The target was a bacterial integration host factor of the actinobacterial type, a DNA-binding protein. The site was a helix and several nearby loops, where arginines surrounded a small nonpolar surface.

Target sequence: MPESKEREVENNNLPEMTDEQRKAALERSAEARRERMEFKELVKKGEISLADALDDDRAKRIRVHEFLMCIPGIGKAKADDIMRKLGIAENRRVQGLGCRQREGIIELVAKLK

The starting design was a helical minibinder of 63 residues: GDDEYYEYYNQVLDEEGKEQVEFLEDVGASNEQIKRFIKMYLKTDSKEERKAMLDYVIAEALQ

Modelled complex:
């Protein structure tokens, strides 16, 4: 006689994430992305100085490459060049910039204008 | 620091793992929660285990 089979008896337990939690997570993610987008628009419009933007809490988790490309006149090639000259790793976030790198960004961007 | 942590994870995670870490950041997971997620992610190739840990960390972050 074959041994008894397993059965799928588990169907109502404590799932690790409910539909309500999943929806809340998606909403929080969308809100965070909107806040970042609005901050990047302030930088693109020149409504916040570069020095102030680099110190803003809203910039901390933005990748440096992405942040630099928000600056008017700074495209991919110029952003790549700035990061190479200052030894900034490809995926570095703004909060990870050293003091010398921060000041170098300000100086190099000023020279391009 | 946090910059070394993020540089490291970008070097070792595939695109799916990177996207999941970004989602955890957006929902407010702490650095410790994200580090724990990354350690588990790298120890297994099981999508089910990765999904379960992701869901667990999301639920923790939403508290």
């Amino acid at each position: 006689m074959p041994e008894s089979k397993e059965r799928e008896v588990e169907n109502n337990n404590l799932p690790e994430m409910t539909d309500e939690q999943r929806k809340a997570a998606l909403e929080r993610s969308a809100e965070a992305r909107r806040e970042r987008m609005e901050f990047k628009e302030l930088v693109k419009k020149g409504e916040i100085s570069l020095a102030d933007a680099l110190d803003d809490d809203r910039a901390k988790r933005i990748r440096v490459h992405e942040f630099l490309m928000c600056i008017p006149g700074i495209g991919k090639a110029k952003a790549d060049d700035i990061m190479r000259k200052l030894g900034i790793a490809e995926n570095r976030r703004v909060q990870g910039l050293g003091c010398r790198q921060r000041e170098g960004i300000i100086e190099l961007v000023a020279k391009l204008k | 620091g946090d910059d070394e942590y993020y540089e490291y994870y970008n070097q070792v995670l595939d695109e799916e793992g990177k996207e999941q870490v970004e989602f955890l950041e957006d929902v407010g997971a702490s650095n410790e929660q994200i580090k724990r997620f990354i350690k588990m992610y790298l120890k297994t190739d099981s999508k089910e285990e990765r999904k379960a840990m992701l869901d667990y960390v999301i639920a923790e972050a939403l508290q």

All structures and effects on binding described here were computed rather than measured, and may be mistaken.

At the start, the binder's second helix laid Phe23 and Val27 against the target helix, while its Glu22, Glu25 and Asp26 paired with target arginines. The binder's first helix met the loop around target Arg93, and its fourth covered target Met17, Gln21, Ala24 and Ala25. Each variant was made from the best binder so far, called the reference.

## Variant 1

Asp3→Gln with Glu25→Asp scored below the reference. Near the binder's amino terminus, Gln3 gained a hydrogen bond to target Arg92. In the second helix, the shorter Asp25 formed salt bridges with target Arg61 and Arg93, but lost glutamate's packing and backbone hydrogen bond with Arg61. Reach may have mattered as well as charge.

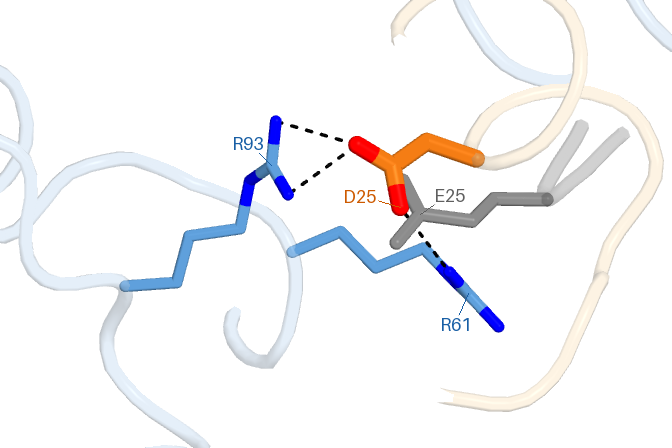
Glu25→Asp is shown with the old side chain gray, the new one orange, and target Arg61 and Arg93 blue. Each close-up shows one of several predicted models, with close polar atoms joined by dashes; the description keeps to bonds found in a majority of the models.

## Variant 2

Asp3→Tyr and Val27→Gln were together predicted to be very harmful. Asp3 had touched target Gly96, and Val27 had rested on target Ala25. The variant could not be placed reliably, so a mismatch between polar glutamine and that nonpolar spot remained a guess.

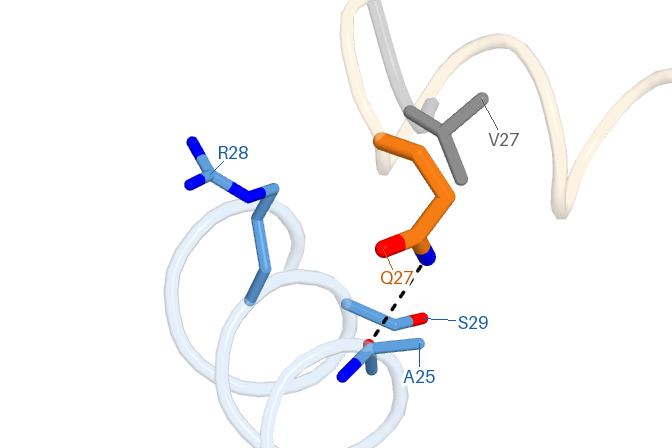
Val27→Gln is shown beside target Ala25, Arg28 and Ser29.

## Variant 3

The pair Asn10→Val and Asp55→Asn outperformed the reference in silico, and both were carried forward. In the first helix, Val10 gave up asparagine's contact with target Asn91 and only grazed Arg93, while binder Glu7 gained bonds to target Arg93 and Gln95. In the fourth helix, Asn55 stayed against target Met17. A neutral side chain may have suited that methionine better, though neither change was tested alone.

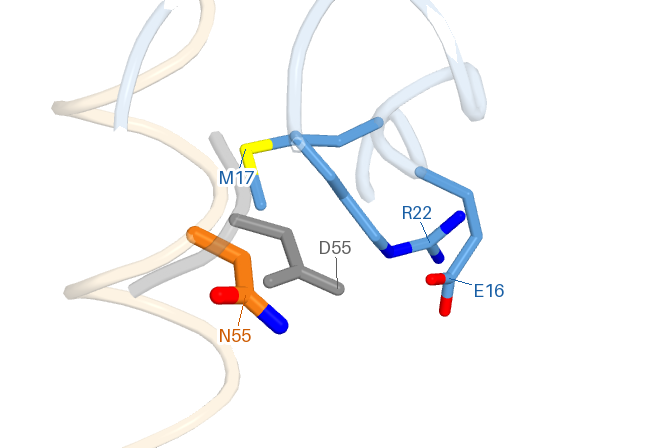
Asp55→Asn appears with target Glu16, Met17 and Arg22.

## Variant 4

Combining Val10→Gly with Leu62→Tyr was expected to reduce affinity sharply. Leu62, in the fourth helix, had nestled among target Gln21, Ala24, Ala25 and Arg28, and no dependable arrangement emerged for the variant. Tyrosine may have crowded that patch, and flexible glycine may have loosened the first helix.

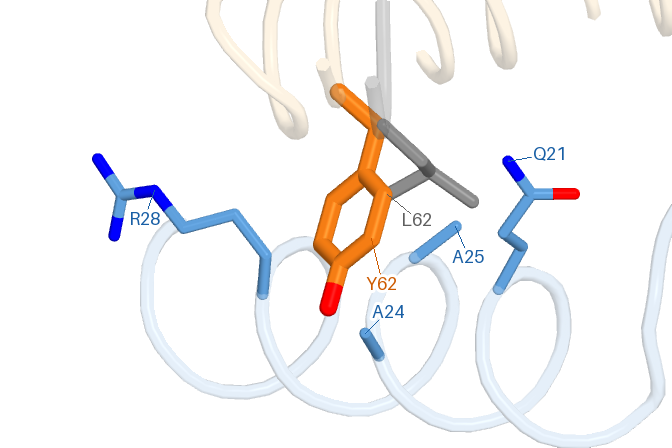
Target Gln21, Ala24, Ala25 and Arg28 are drawn around Leu62→Tyr.

## Variant 5

With Glu25→Lys and Leu62→Phe, the design scored far below the reference. Its position on the target was uncertain. Lysine put a positive charge where Glu25 had paired with target Arg61 and Arg93, making repulsion plausible, while phenylalanine again brought a rigid ring to leucine's place.

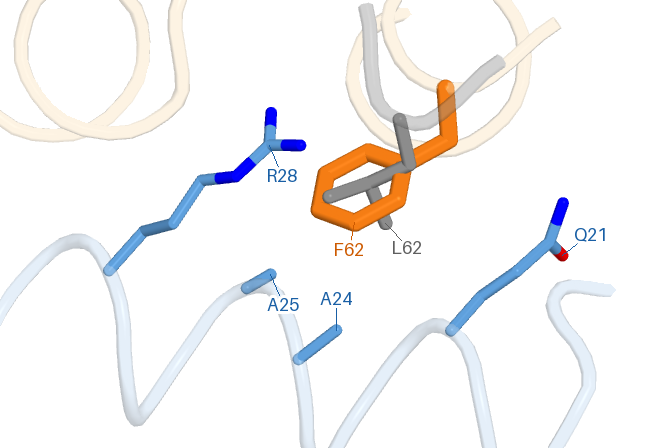
Leu62→Phe is shown with target Gln21, Ala24, Ala25 and Arg28.

## Variant 6

Glu25→Asp, this time with Ala61→Val, underperformed in silico. Asp25 kept the salt bridge to target Arg93 but lost the one to Arg61, and the binder shifted. Val61, like the alanine before it, only brushed target Arg28 from the fourth helix, so the shortened acid seemed the likelier cause.

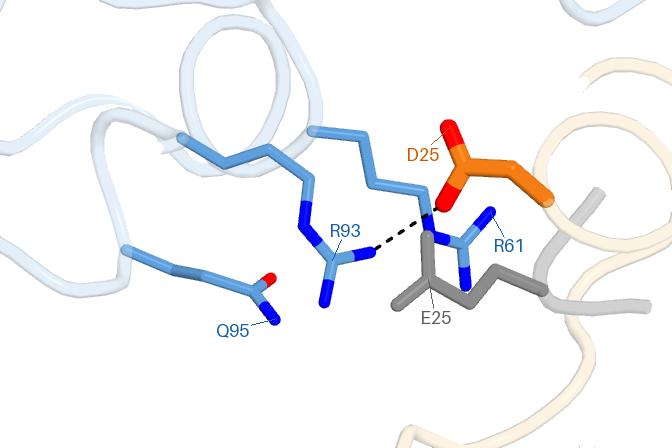
Glu25→Asp appears beside target Arg61, Arg93 and Gln95.

## Variant 7

Two second-helix changes, Glu15→Arg and Asp26→Leu, were predicted to be harmful. Each removed a salt bridge, to target Arg63 and Arg36 respectively, and Leu26 held only target Ser29. The binder moved, its Phe23 leaving the target helix for Met17. The two acids had probably helped align the binder.

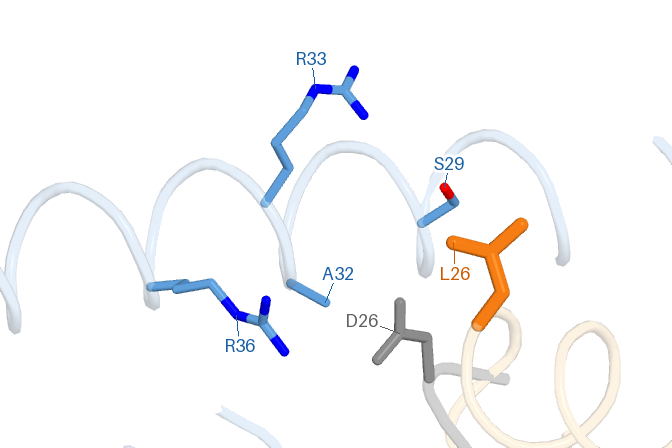
Asp26→Leu is shown with target Ser29, Ala32, Arg33 and Arg36.

## Variant 8

Lys18→Glu plus Asp26→Tyr scored far below the reference. Lys18, in the second helix, had scarcely reached target Arg63, whereas Asp26 had sat against target Ser29 and Ala32 and paired with Arg36. Losing that acid was the more obvious suspect, but there was no trustworthy complex to inspect.

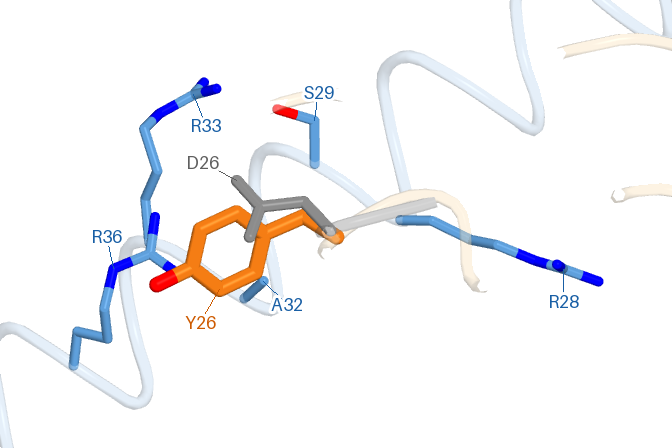
Asp26→Tyr is overlaid on the earlier design's pose, near target Ser29, Ala32, Arg33 and Arg36.

## Variant 9

A large drop in affinity was expected from Phe23→Ser with Asp26→Thr. Phe23 had covered target Ala25, Leu26 and Ser29. Small, polar serine could presumably replace little of that surface, and threonine had no charge to offer target Arg36. The variant found no convincing placement.

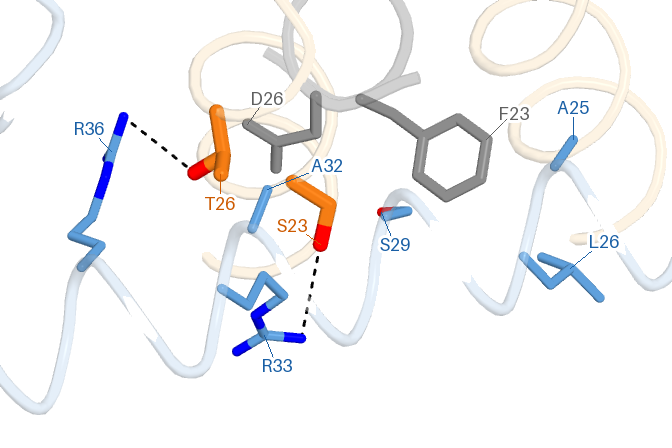
Phe23→Ser and Asp26→Thr appear with target Ala25, Leu26, Ser29, Ala32, Arg33 and Arg36.

## Variant 10

The design carrying Glu15→Tyr and Tyr56→Ile underperformed the reference in silico. Tyr15 lost glutamate's salt bridge to target Arg63 and found no lasting partner. In the fourth helix, Ile56 only skimmed target Pro15, on which tyrosine had rested. Aromatic rings often stack well on proline, so either loss could have contributed.

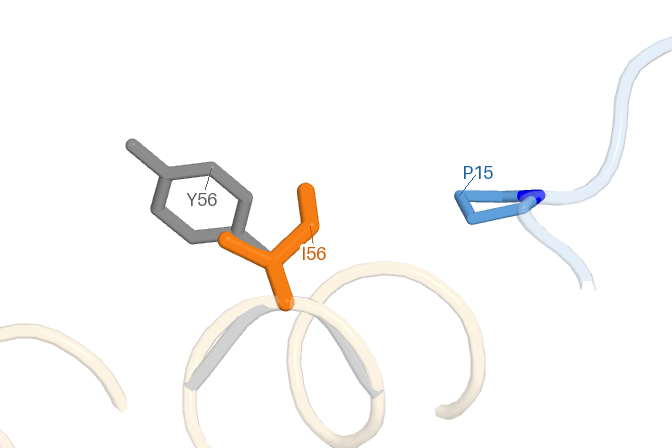
Tyr56→Ile is shown by target Pro15, with the old binder overlaid on the new pose.

## Variant 11

Val27→Ile and Ala59→Ile were together expected to enhance affinity, and this variant became the reference. Ile27 kept valine's contact with target Ala25 and its backbone hydrogen bond to Arg28, and added packing against Arg28 and Ser29. In the fourth helix, Ala59 had hardly reached target Gln21, but Ile59 lay against both Gln21 and Met17. The extra nonpolar bulk probably filled gaps, although the two contributions could not be separated.

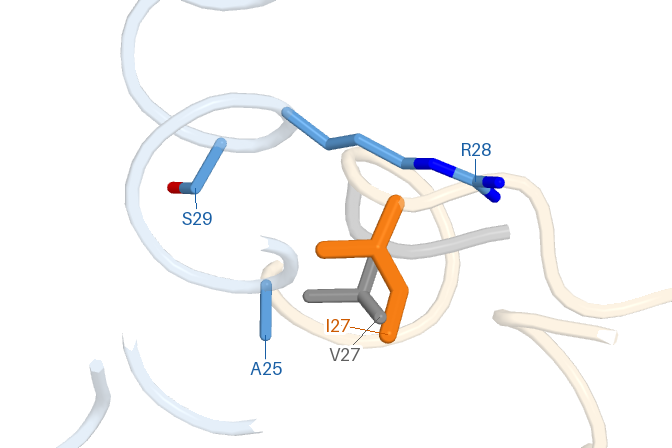
Val27→Ile appears beside target Ala25, Arg28 and Ser29.

## Variant 12

Asp26→Trp with Leu62→Ile was predicted to be very harmful. No reliable binding geometry emerged. Tryptophan removed the charge that had paired with target Arg36, and isoleucine, which branches closer to the backbone than leucine, may have fitted poorly against target Ala24 and Ala25.

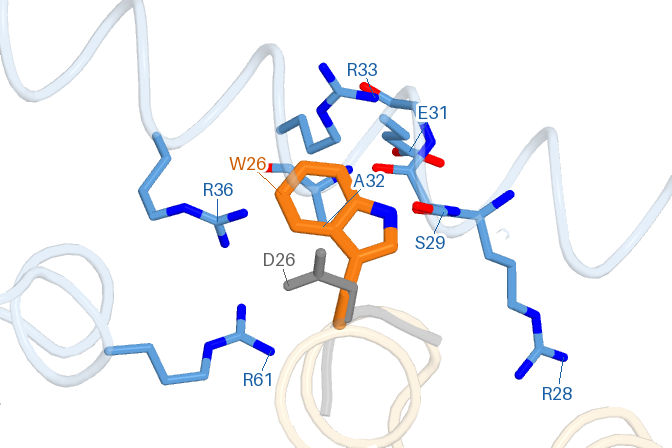
Asp26→Trp is overlaid on the earlier design's pose, near target Ser29, Ala32, Arg33 and Arg36.

## Variant 13

Glu19→Arg and Phe23→Leu left the design scoring far below the reference. Position 19, in the second helix, had no stable target contact before or after. Leu23 lost the ring's contacts with target Ala25 and Ser29, suggesting that nonpolar character alone was not enough. Binder Glu22 also lost its salt bridge to target Arg63, perhaps disturbed by the new arginine nearby.

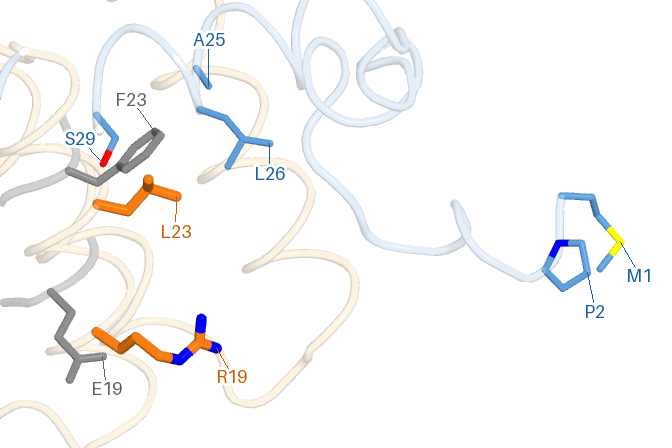
Phe23→Leu and Glu19→Arg are shown with target Met1, Pro2, Ala25, Leu26 and Ser29.

## Variant 14

The single change Gln11→Lys was predicted to be helpful and was kept. In the first helix, Gln11 had lightly touched target Ala89, Asn91 and Arg92, while Lys11 made no persistent contact. The binder shifted, and its Asp3 took over from its Glu7 in bonding to target Arg93 and Gln95. The benefit may have come through that rearrangement, since no contact of the lysine explained it.

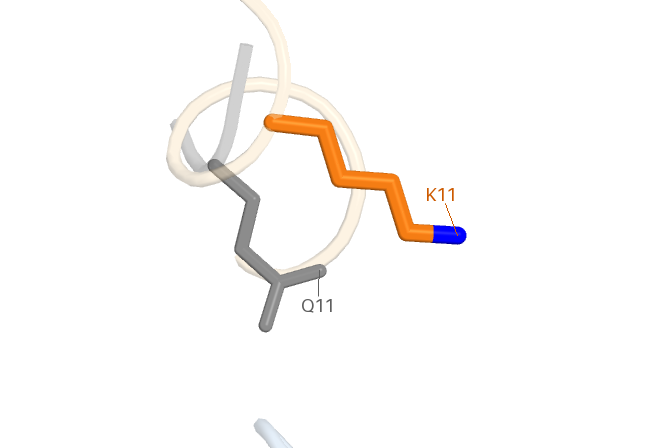
Gln11→Lys is shown with the old binder overlaid on the new pose and no target residue near enough to draw.

## Variant 15

Lys47→Pro was predicted to be harmless, scoring about level with the reference, and was not adopted. Neither residue engaged the target steadily. Proline often disrupts helices, but a position early in the fourth helix may have accommodated it.

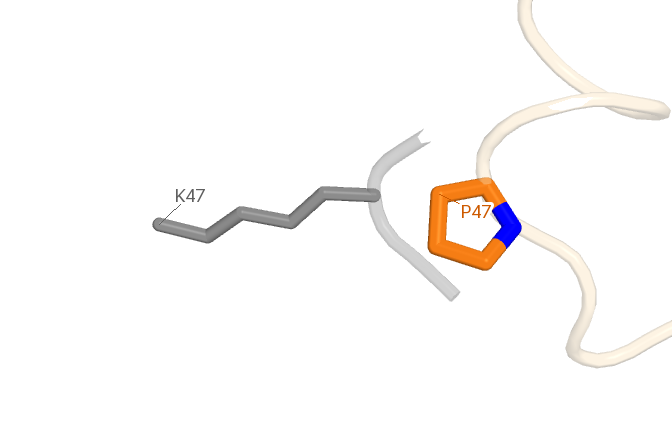
Lys47→Pro appears with no target residue close enough to draw.

## Variant 16

Together, Asp3→Trp and Ala61→Gln greatly underperformed in silico. Trp3 lay against target Gln95 and Gly96, but lacked aspartate's salt bridge to Arg93 and hydrogen bond to Gln95. Gln61 gained a backbone hydrogen bond to target Arg28, which apparently did not offset the losses around Arg93.

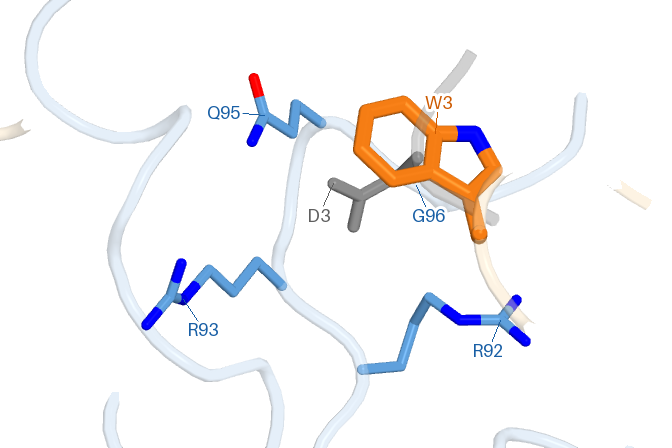
Asp3→Trp is shown with target Arg92, Arg93, Gln95 and Gly96.

## Variant 17

Ile58→Phe with Leu62→Asp, both in the fourth helix, was expected to reduce affinity severely. Ile58 had leaned on target Met17, and Leu62 on the patch around target Ala24 and Ala25. Burying a charge against alanines is usually costly, but the complex was too uncertain to confirm this reading.

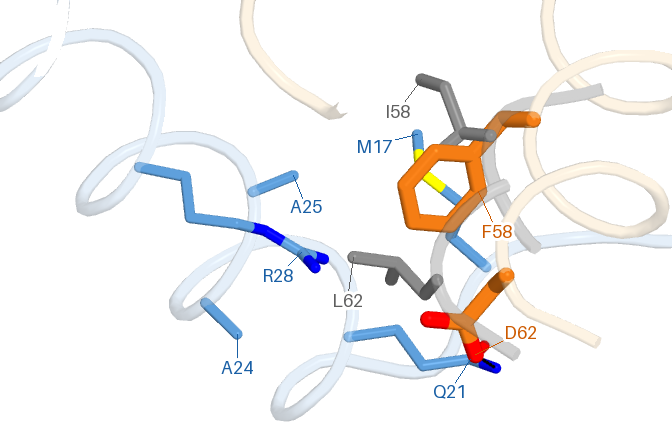
Ile58→Phe and Leu62→Asp appear with target Met17, Gln21, Ala24, Ala25 and Arg28.

## Variant 18

The combination of Asp26→Ser and Ile59→Val scored far below the reference. Ser26 hydrogen-bonded to target Ser29 but gave up the contact with Ala32 and the salt bridges to Arg33 and Arg36. Val59 still met target Gln21 but no longer reached Met17. Both lost charge pairing and lost packing may have counted.

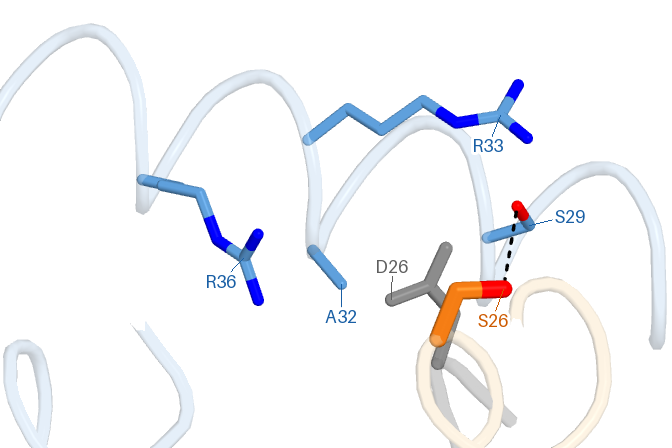
Asp26→Ser is shown beside target Ser29, Ala32, Arg33 and Arg36.

## Variant 19

Glu32→Lys scored about the same as the reference, which stayed in place. This third-helix position had no consistent target contact with either side chain, which probably explained why reversing its charge mattered so little.

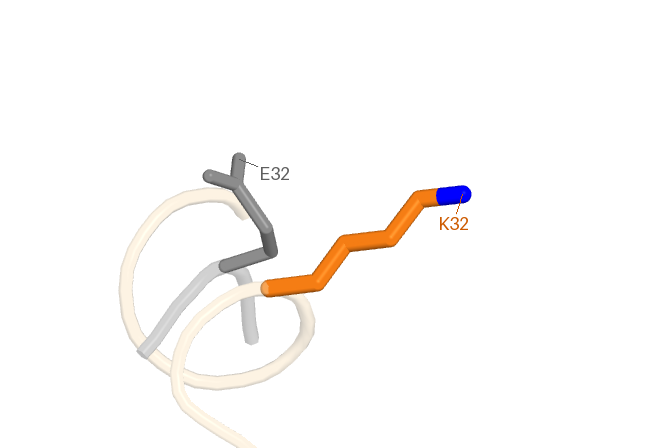
Glu32→Lys appears with no target residue within drawing range.

## The resulting design

The best design was variant 14, which carried Asn10→Val, Gln11→Lys, Val27→Ile, Asp55→Asn and Ala59→Ile. It scored far above the start, and its interface was predicted with confidence.

Final sequence: GDDEYYEYYVKVLDEEGKEQVEFLEDIGASNEQIKRFIKMYLKTDSKEERKAMLNYVIIEALQ

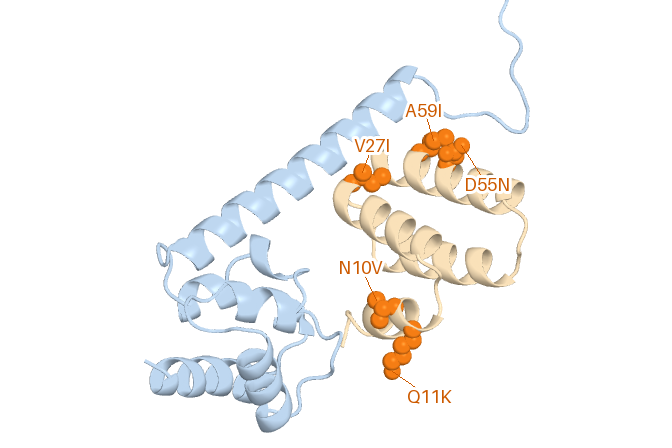
The whole final complex is shown with the target pale blue, the binder pale orange, and side chains that differ from the start as orange spheres.

The predictions favored a closely fitted nonpolar surface bordered by acids, although most changes came in pairs, so preferences at single positions remained inferences. Along the target helix, they favored an aromatic ring at binder position 23, isoleucine at 27 and leucine at 62. Around target Met17, they favored the binder's aliphatic Ile58 and Ile59 beside a neutral Asn55.

Facing the arginines, the preferred binder residues were Asp26 for target Arg33 and Arg36, the longer Glu25 for target Arg61 and Arg93, and Asp3 for target Arg93. Binder Tyr5, Tyr6, Glu7 and Val10 completed the contact with the target's loops, and Lys11 seemed to help indirectly.

The changes to avoid, by these predictions, were removing the arginine-facing acids, shortening Glu25, shrinking Phe23, making position 27 polar, and exchanging Leu62 for a ring, a charge or a differently branched chain. What they favored instead was modest aliphatic growth at positions 27 and 59, with the surrounding acids left in place.